# A helical minibinder against a STAS domain

The target is a STAS domain-containing protein from Synechococcus lacustris. Its site is a largely helical surface that mixes hydrophobic and polar side chains, and an 89-residue minibinder lays two helices across it.

Target sequence: LKSFKLYCPMRITKGGHQEWQIVFIEGAVDSKTSSELRAFLDIEVSHEMPVALELSKVPFMSSAGLRTLLLLHQKTKNAGTQLALVGMVNEIIETMRITGFLQHFTLIDSVELLPST

Starting binder: NNNEEEEEEEEEDATILEYADESVENIAKSAIDKGMSVEEAEKAYTDFLEDLLDGIPKGNKELYKKYKIAIIKKFRKAFEKIKAERAAQ

Backbone model:
């Protein structure tokens, strides 16, 4: 029996680059997968250290996904650290521009371009 | 009684509502640029807002629902205002 409506294929892994925590995300971020991403960020990531989300393999992000980004932005801002969005595809950038949310985020093309902190 | 968890949830709800309010003018401008009617734009904005709010918030649900209704009304007013301003230019 093919069962494919019960899951949202998303892969999340964590690495590092200098002082940055790098979270690599693969797959669509929608209302279902965004809760999985949120749980990972709450458990595996210190919001008091620089955080980069590597999004080059994220083809789509719903507004539920944007919610997760906005909350992460608030947490890192409150902690006095940095959040970077890395490798984001143009469709997601345009969505963030349309909402006016783009102004809140630092966009970096690739992990090796992350600034020293 | 988990006062710290409840306070964090209320702060998250308030934070998201502030961002939702912030989005009103930009999304209205985009809808007008796409040639949408106010009815089409309001529907699209409502769908966006419901997804942004991620279902039912854990805080005060009645206050949250009131804010959602108010933001949607603000969106419709912004759409009509911007469209009228652009027609005057």
């Amino acid at each position: 029996l093919k069962s494919f409506k019960l899951y949202c294929p998303m892969r999340i892994t964590k690495g590092g680059h200098q002082e940055w925590q790098i979270v690599f995300i693969e797959g669509a971020v929608d209302s279902k997968t965004s809760s999985e991403l949120r749980a990972f960020l709450d458990i595996e990531v210190s919001h008091e250290m620089p955080v980069a989300l590597e999004l080059s393999k994220v083809p789509f992000m719903s507004s539920a996904g944007l919610r997760t980004l906005l909350l992460l932005h608030q947490k890192t801002k409150n902690a006095g650290t940095q959040l970077a969005l890395v490798g984001m595809v143009n469709e997601i950038i345009e969505t963030m521009r349309i909402t006016g949310f783009l102004q809140h985020f630092t966009l970096i093309d690739s992990v090796e371009l992350l600034p020293s902190t | 009684n988990n006062n710290e968890e409840e306070e964090e949830e209320e702060e998250e709800d308030a934070t998201i509502l502030e961002y939702a309010d912030e989005s009103v003018e930009n999304i209205a401008k985009s809808a007008i640029d796409k040639g949408m009617s106010v009815e089409e734009a309001e529907k699209a904005y409502t769908d966006f807002l419901e997804d942004l709010l991620d279902g039912i918030p854990k805080g005060n649900k009645e206050l949250y629902k009131k804010y959602k209704i108010a933001i949607i009304k603000k969106f419709r007013k912004a759409f009509e205002k911007i469209k009228a301003e652009r027609a005057a230019q």

All structures and binding outcomes here are predictions drawn from a modeled interface, not measurements. Each mutant is made from the running best and compared with it, and every mutation is in the binder.

## Helix 1 near target Gly100

N26S shortens a helix 1 asparagine that rests on target Thr99 and Gly100. The predicted outcome is no real change in binding. Ser26 hydrogen-bonds to the target backbone at Arg97, Ile98 and Gly100, apparently an even trade, and is not kept.

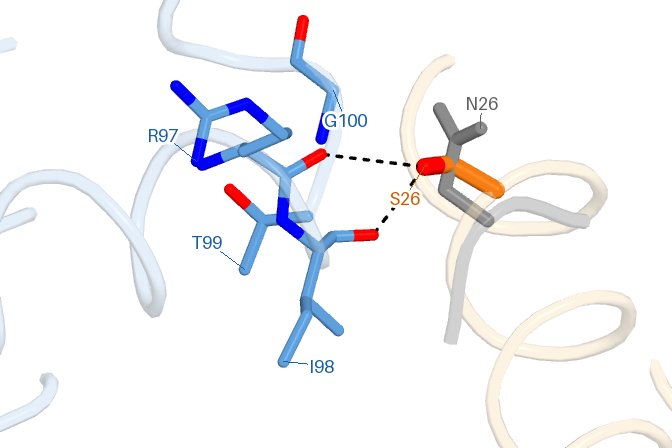
N26S beside target Arg97, Ile98, Thr99 and Gly100, with the old side chain gray, the new one orange and target residues blue. Each close-up shows one of several predicted models, with close polar atoms joined by dashes; only those that persist from model to model count as bonds in the text.

N26E/K34L changes the same asparagine and Lys34, which only grazes target Ile98. This pair leaves predicted binding about where it was. Glu26 keeps the Gly100 contact, Leu34 finds no lasting partner, and binder Tyr19 trades target Phe101 for His73 and Gln74. Position 26 seems tolerant, and the starting design stays.

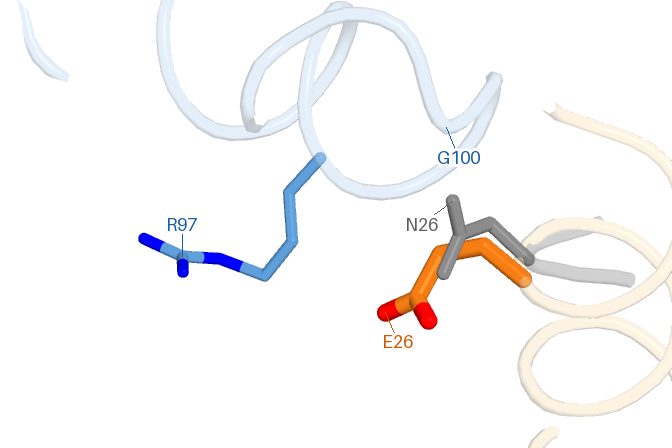
N26E near target Arg97 and Gly100, with the old binder overlaid on the new pose.

## Across both helices

E12I/L53N replaces Glu12, which forms a salt bridge with target Arg38 and lies against Leu71, and Leu53 of helix 2, which brushes target Arg67. Predicted affinity drops steeply. No reliable pose emerges. Isoleucine cannot form the salt bridge, though either mutation could be responsible.

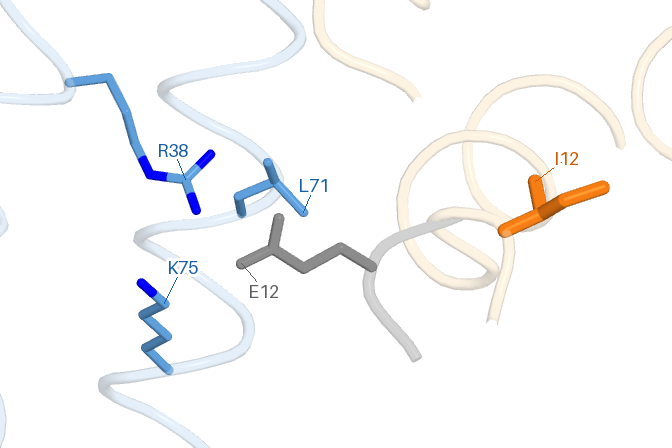
E12I overlaid on the earlier pose, near target Arg38, Leu71 and Lys75.

Y19E/S30G alters Tyr19, which sits against target Leu70, Phe101 and His104, and Ser30, which touches target Ile98. The bottom line is much poorer predicted binding, with no dependable placement. Glutamate would put charge on a hydrophobic patch, and glycine may loosen the helix.

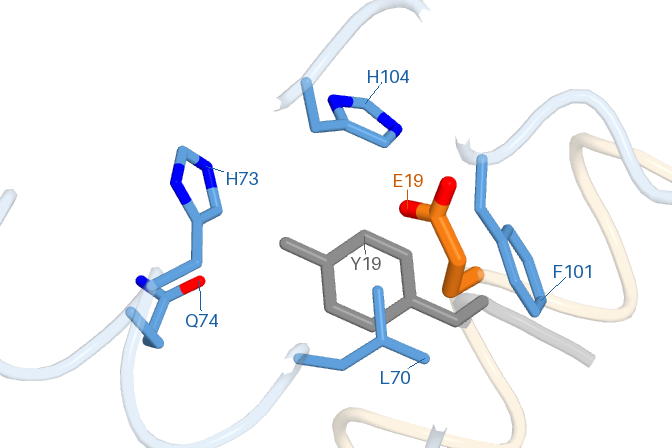
Y19E overlaid on the earlier pose, among target Leu70, Phe101 and His104.

L52Q/D54N changes Leu52, a helix 2 residue lying on target Ser63, Arg67 and Phe101, and loop residue Asp54, at the fringe of Arg67. This mutant is predicted to bind far more weakly than the running best. Its pose is uncertain. A polar amide probably suits Phe101 poorly, and removing an acid near arginine may add to the cost.

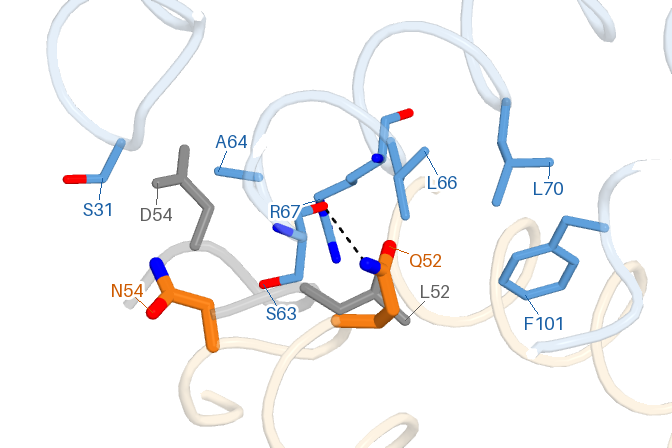
L52Q/D54N near target Ser63, Arg67 and Phe101.

E22K/F48Y replaces Glu22, hydrogen-bonded to target His104, and Phe48, which covers target Ser63, Thr99 and Phe101. Given these mutations, the mutant is expected to fall far short of the running best. Lys22 loses the hydrogen bond and approaches the like charge of target Lys77, while Tyr48 loses Ser63. Both plausibly contribute.

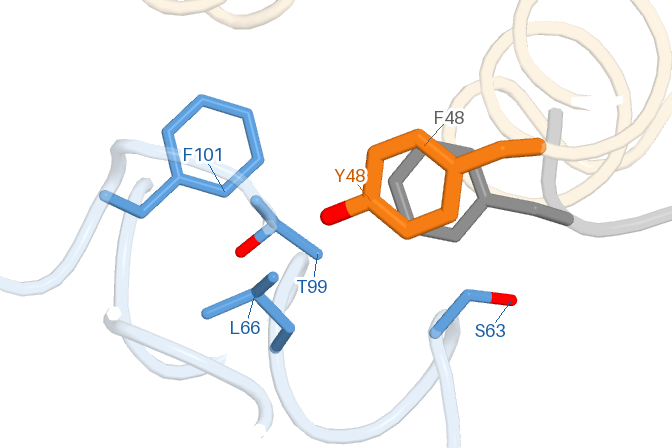
F48Y beside target Ser63, Leu66, Thr99 and Phe101.

Y19W/I27E enlarges the ring on target Leu70, Phe101 and His104, and charges position 27, where isoleucine meets target Ile98 and Thr99. The predicted outcome is a large loss of binding, without a trustworthy pose. Tryptophan may be too bulky, or glutamate ill suited to its largely nonpolar neighbors.

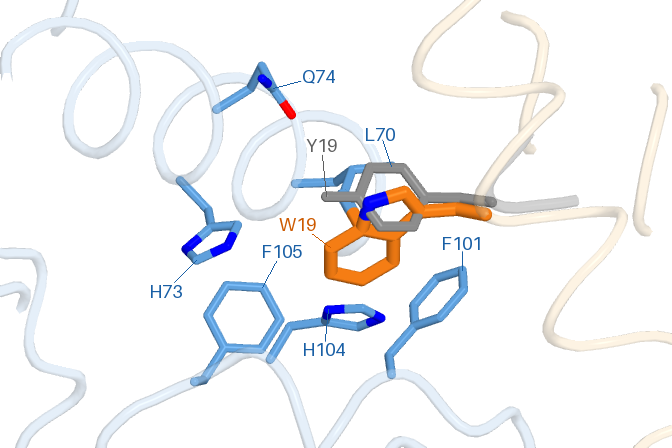
Y19W among target Leu70, His73, Phe101 and His104.

I16S shrinks a helix 1 isoleucine nestled against target Arg67, Leu70 and Leu71. It badly hurts predicted binding, and the binder has no settled position. Serine probably leaves the leucines uncovered, with nothing in this mutant to compensate.

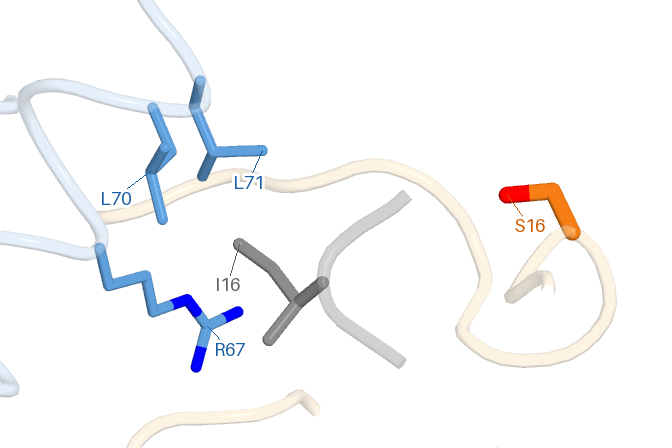
I16S overlaid on the earlier pose, beside target Arg67, Leu70 and Leu71.

## Around target Phe101 and Leu71

Y19F/L52F removes the hydroxyl from Tyr19 and puts a ring in place of Leu52, both neighbors of target Phe101. Predicted affinity goes up, and this mutant becomes the running best. Phe19 retains the tyrosine's partners. Phe52 additionally reaches target Leu70, and the binder backbone at 51 and 52 now hydrogen-bonds to target Arg67. Fuller hydrophobic packing is a likely reason, but the gain belongs to the pair.

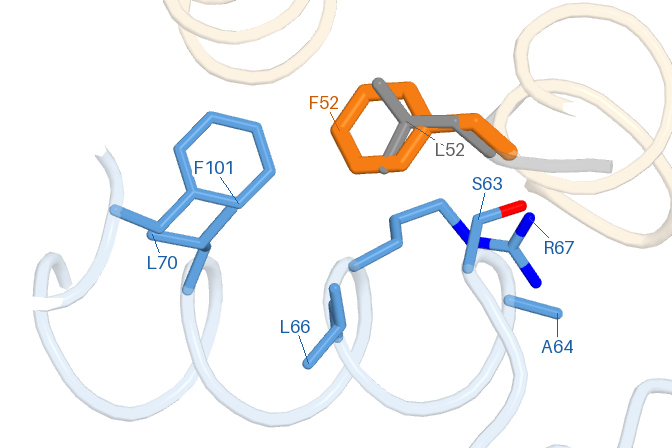
L52F among target Ser63, Arg67, Leu70 and Phe101.

E12W/F19M replaces Glu12, now paired with target Arg38 and Lys75, and the Phe19 ring on target Leu70, Phe101 and His104. The bottom line is far poorer predicted binding. Trp12 lies on Arg67 with no salt bridges, Met19 misses His104, and binder Thr15 leaves target Gln74. Helix 1 appears to lose its hold in both places.

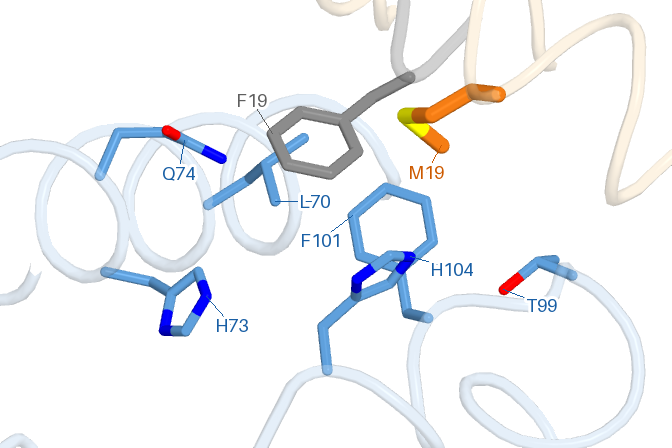
F19M near target Leu70, Phe101 and His104.

S23A takes the hydroxyl off a helix 1 serine facing target Phe101. This mutant is predicted to bind more strongly, and it becomes the running best. Ala23 keeps that contact. Binder Asn26 gains a hydrogen bond to the target's Thr99 backbone and Asp54 one to target Ser31, while Asp51 gives up some contact with Ala64 and Arg67. Alanine favors helices and probably suits the aromatic face better.

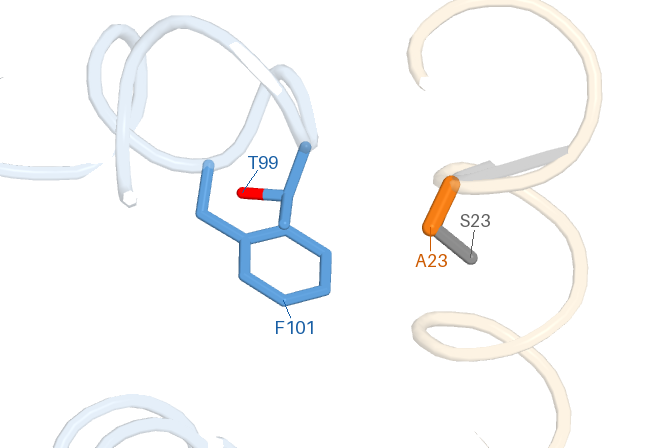
S23A beside target Thr99 and Phe101.

E12D/I16S shortens the acid paired with target Arg38 and the isoleucine on target Arg67 and Leu71. Given both, the mutant is expected to trail the running best by a wide margin. No reliable pose appears. Aspartate may not reach as far, but the earlier I16S result suggests that serine could account for the loss.

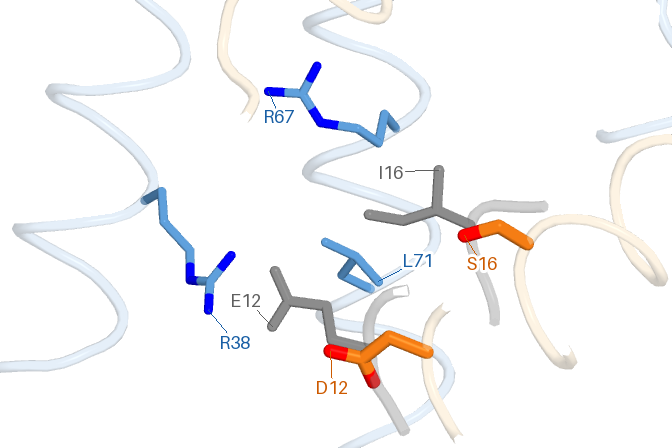
E12D/I16S overlaid on the earlier pose, near target Arg38, Arg67 and Leu71.

## Along target Ser63 and Arg67

F48V/L53V trims Phe48, which lies on target Ser63, Thr99 and Phe101, and Leu53, at the edge of target Arg67. The predicted outcome is a loss of binding. Val48 keeps only its backbone hydrogen bond to Ser63, Val53 stays peripheral, and binder Asp51 loses its bonds to the Ser62 and Ser63 side chains. The missing ring probably leaves a gap, although valine also favors helices less.

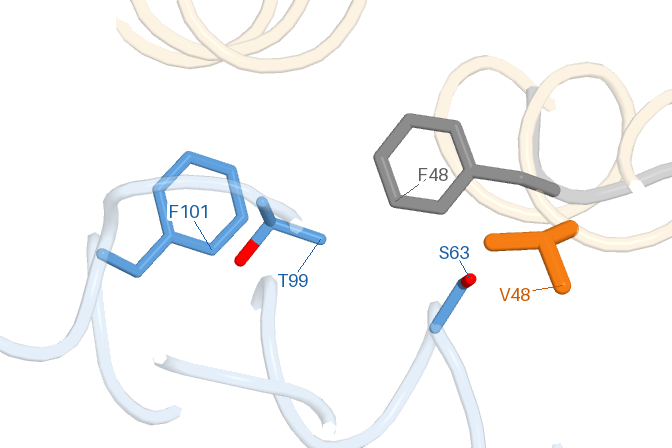
F48V near target Ser63, Thr99 and Phe101.

I16S comes next on its own, removing the isoleucine on target Arg67 and Leu71 from the current running best. It sharply hurts predicted binding, again leaving the pose unresolved. The mutations carried forward apparently cannot replace this packing.

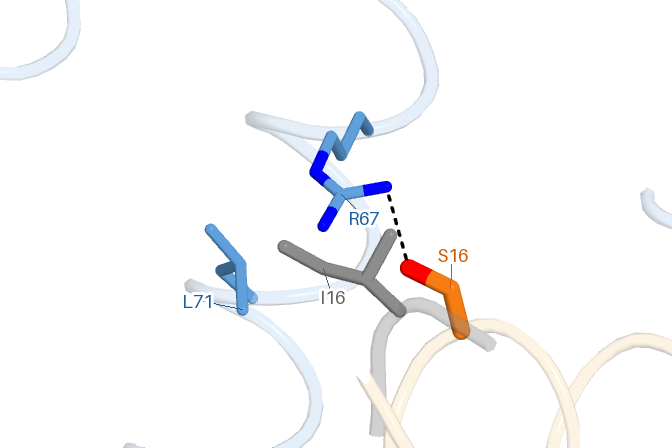
I16S beside target Arg67 and Leu71.

L53E puts an acid where leucine only skims target Arg67. Predicted affinity goes down. Glu53 forms no salt bridge, and on the other helix Thr15 loses target Gln74 and Asn26 its bond to target Thr99. The effect looks indirect, perhaps because Leu53 helps position the binder's helices.

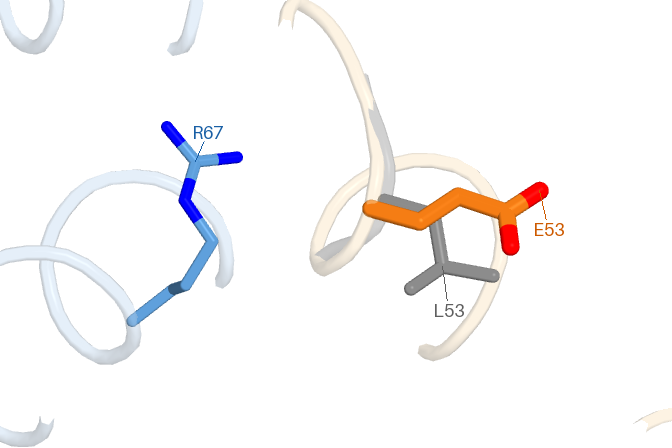
L53E near target Arg67.

I16S/S30H combines removal of the isoleucine on target Arg67 and Leu71 with a larger side chain where Ser30 meets target Ile98. The bottom line is predicted binding essentially unaffected, so the running best stays. Ser16 touches only Arg67, and His30 rests on Ile98. Binder Phe48 shifts from target Phe101 to Leu66 and Thr95, and Glu12 adds a salt bridge to target Lys75. Since I16S alone fares so poorly, His30 seems to compensate, though the contacts do not clearly show how.

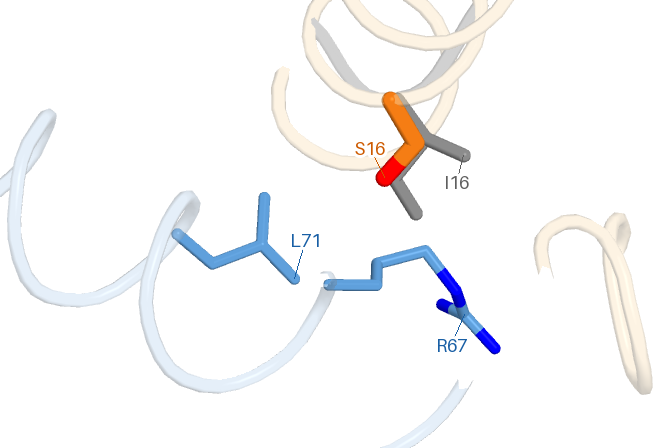
I16S in the double mutant, beside target Arg67 and Leu71.

E12S/K34R changes Glu12, partner of target Arg38 and Leu71, and Lys34, on the margin of target Ile98. This mutant is expected to bind more weakly than the running best. Ser12 hardly reaches either partner and Arg34 remains marginal, so the lost salt bridge is the likelier cause.

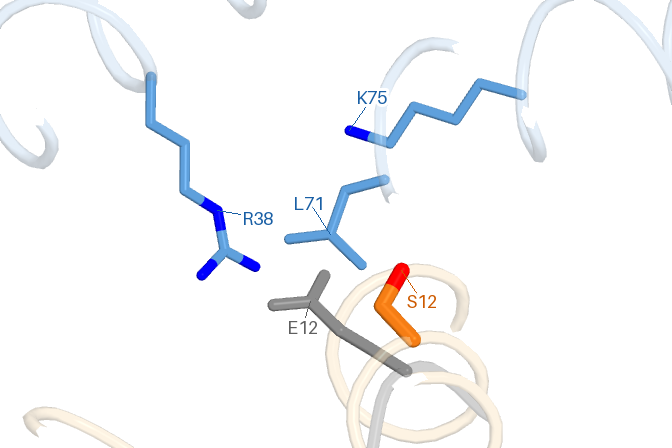
E12S near target Arg38, Leu71 and Lys75.

## The whole interface

The overall best carries Y19F/S23A/L52F. It is predicted to bind far better than the starting design, with a confidently modeled interface.

Final binder: NNNEEEEEEEEEDATILEFADEAVENIAKSAIDKGMSVEEAEKAYTDFLEDFLDGIPKGNKELYKKYKIAIIKKFRKAFEKIKAERAAQ

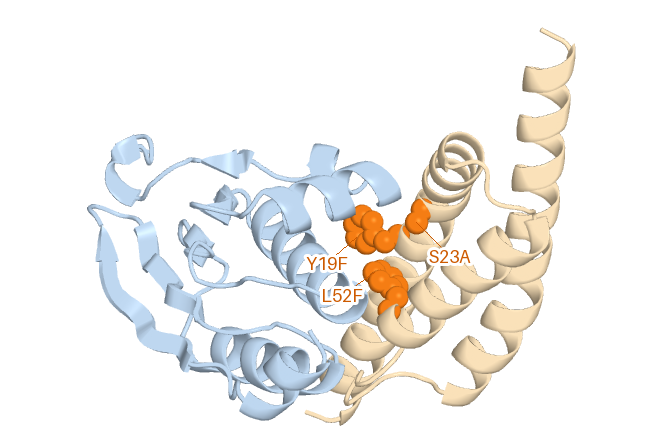
The final complex, with the target pale blue, the binder pale orange and the side chains that differ from the start as orange spheres.

The predictions favor a hydrophobic center over target Leu70 and Phe101, built from binder Phe19, Phe48 and Phe52, with a small Ala23 beside them. Ile16 should cover target Leu71 and Arg67, as serine there is tolerated only alongside His30. Leu53 is worth keeping despite its slight contact.

Around that center, the predictions favor Glu12 for target Arg38, Glu22 for target His104, and Asp51 for target Ser62 and Ser63. Positions 26 and 34 appear more forgiving. The changes to avoid, mostly judged from double mutants, are charged or strongly polar side chains at 19, 27 or 52, a smaller or hydroxylated side chain at 48, a positive charge near target Lys77, and loss of the glutamate at 12.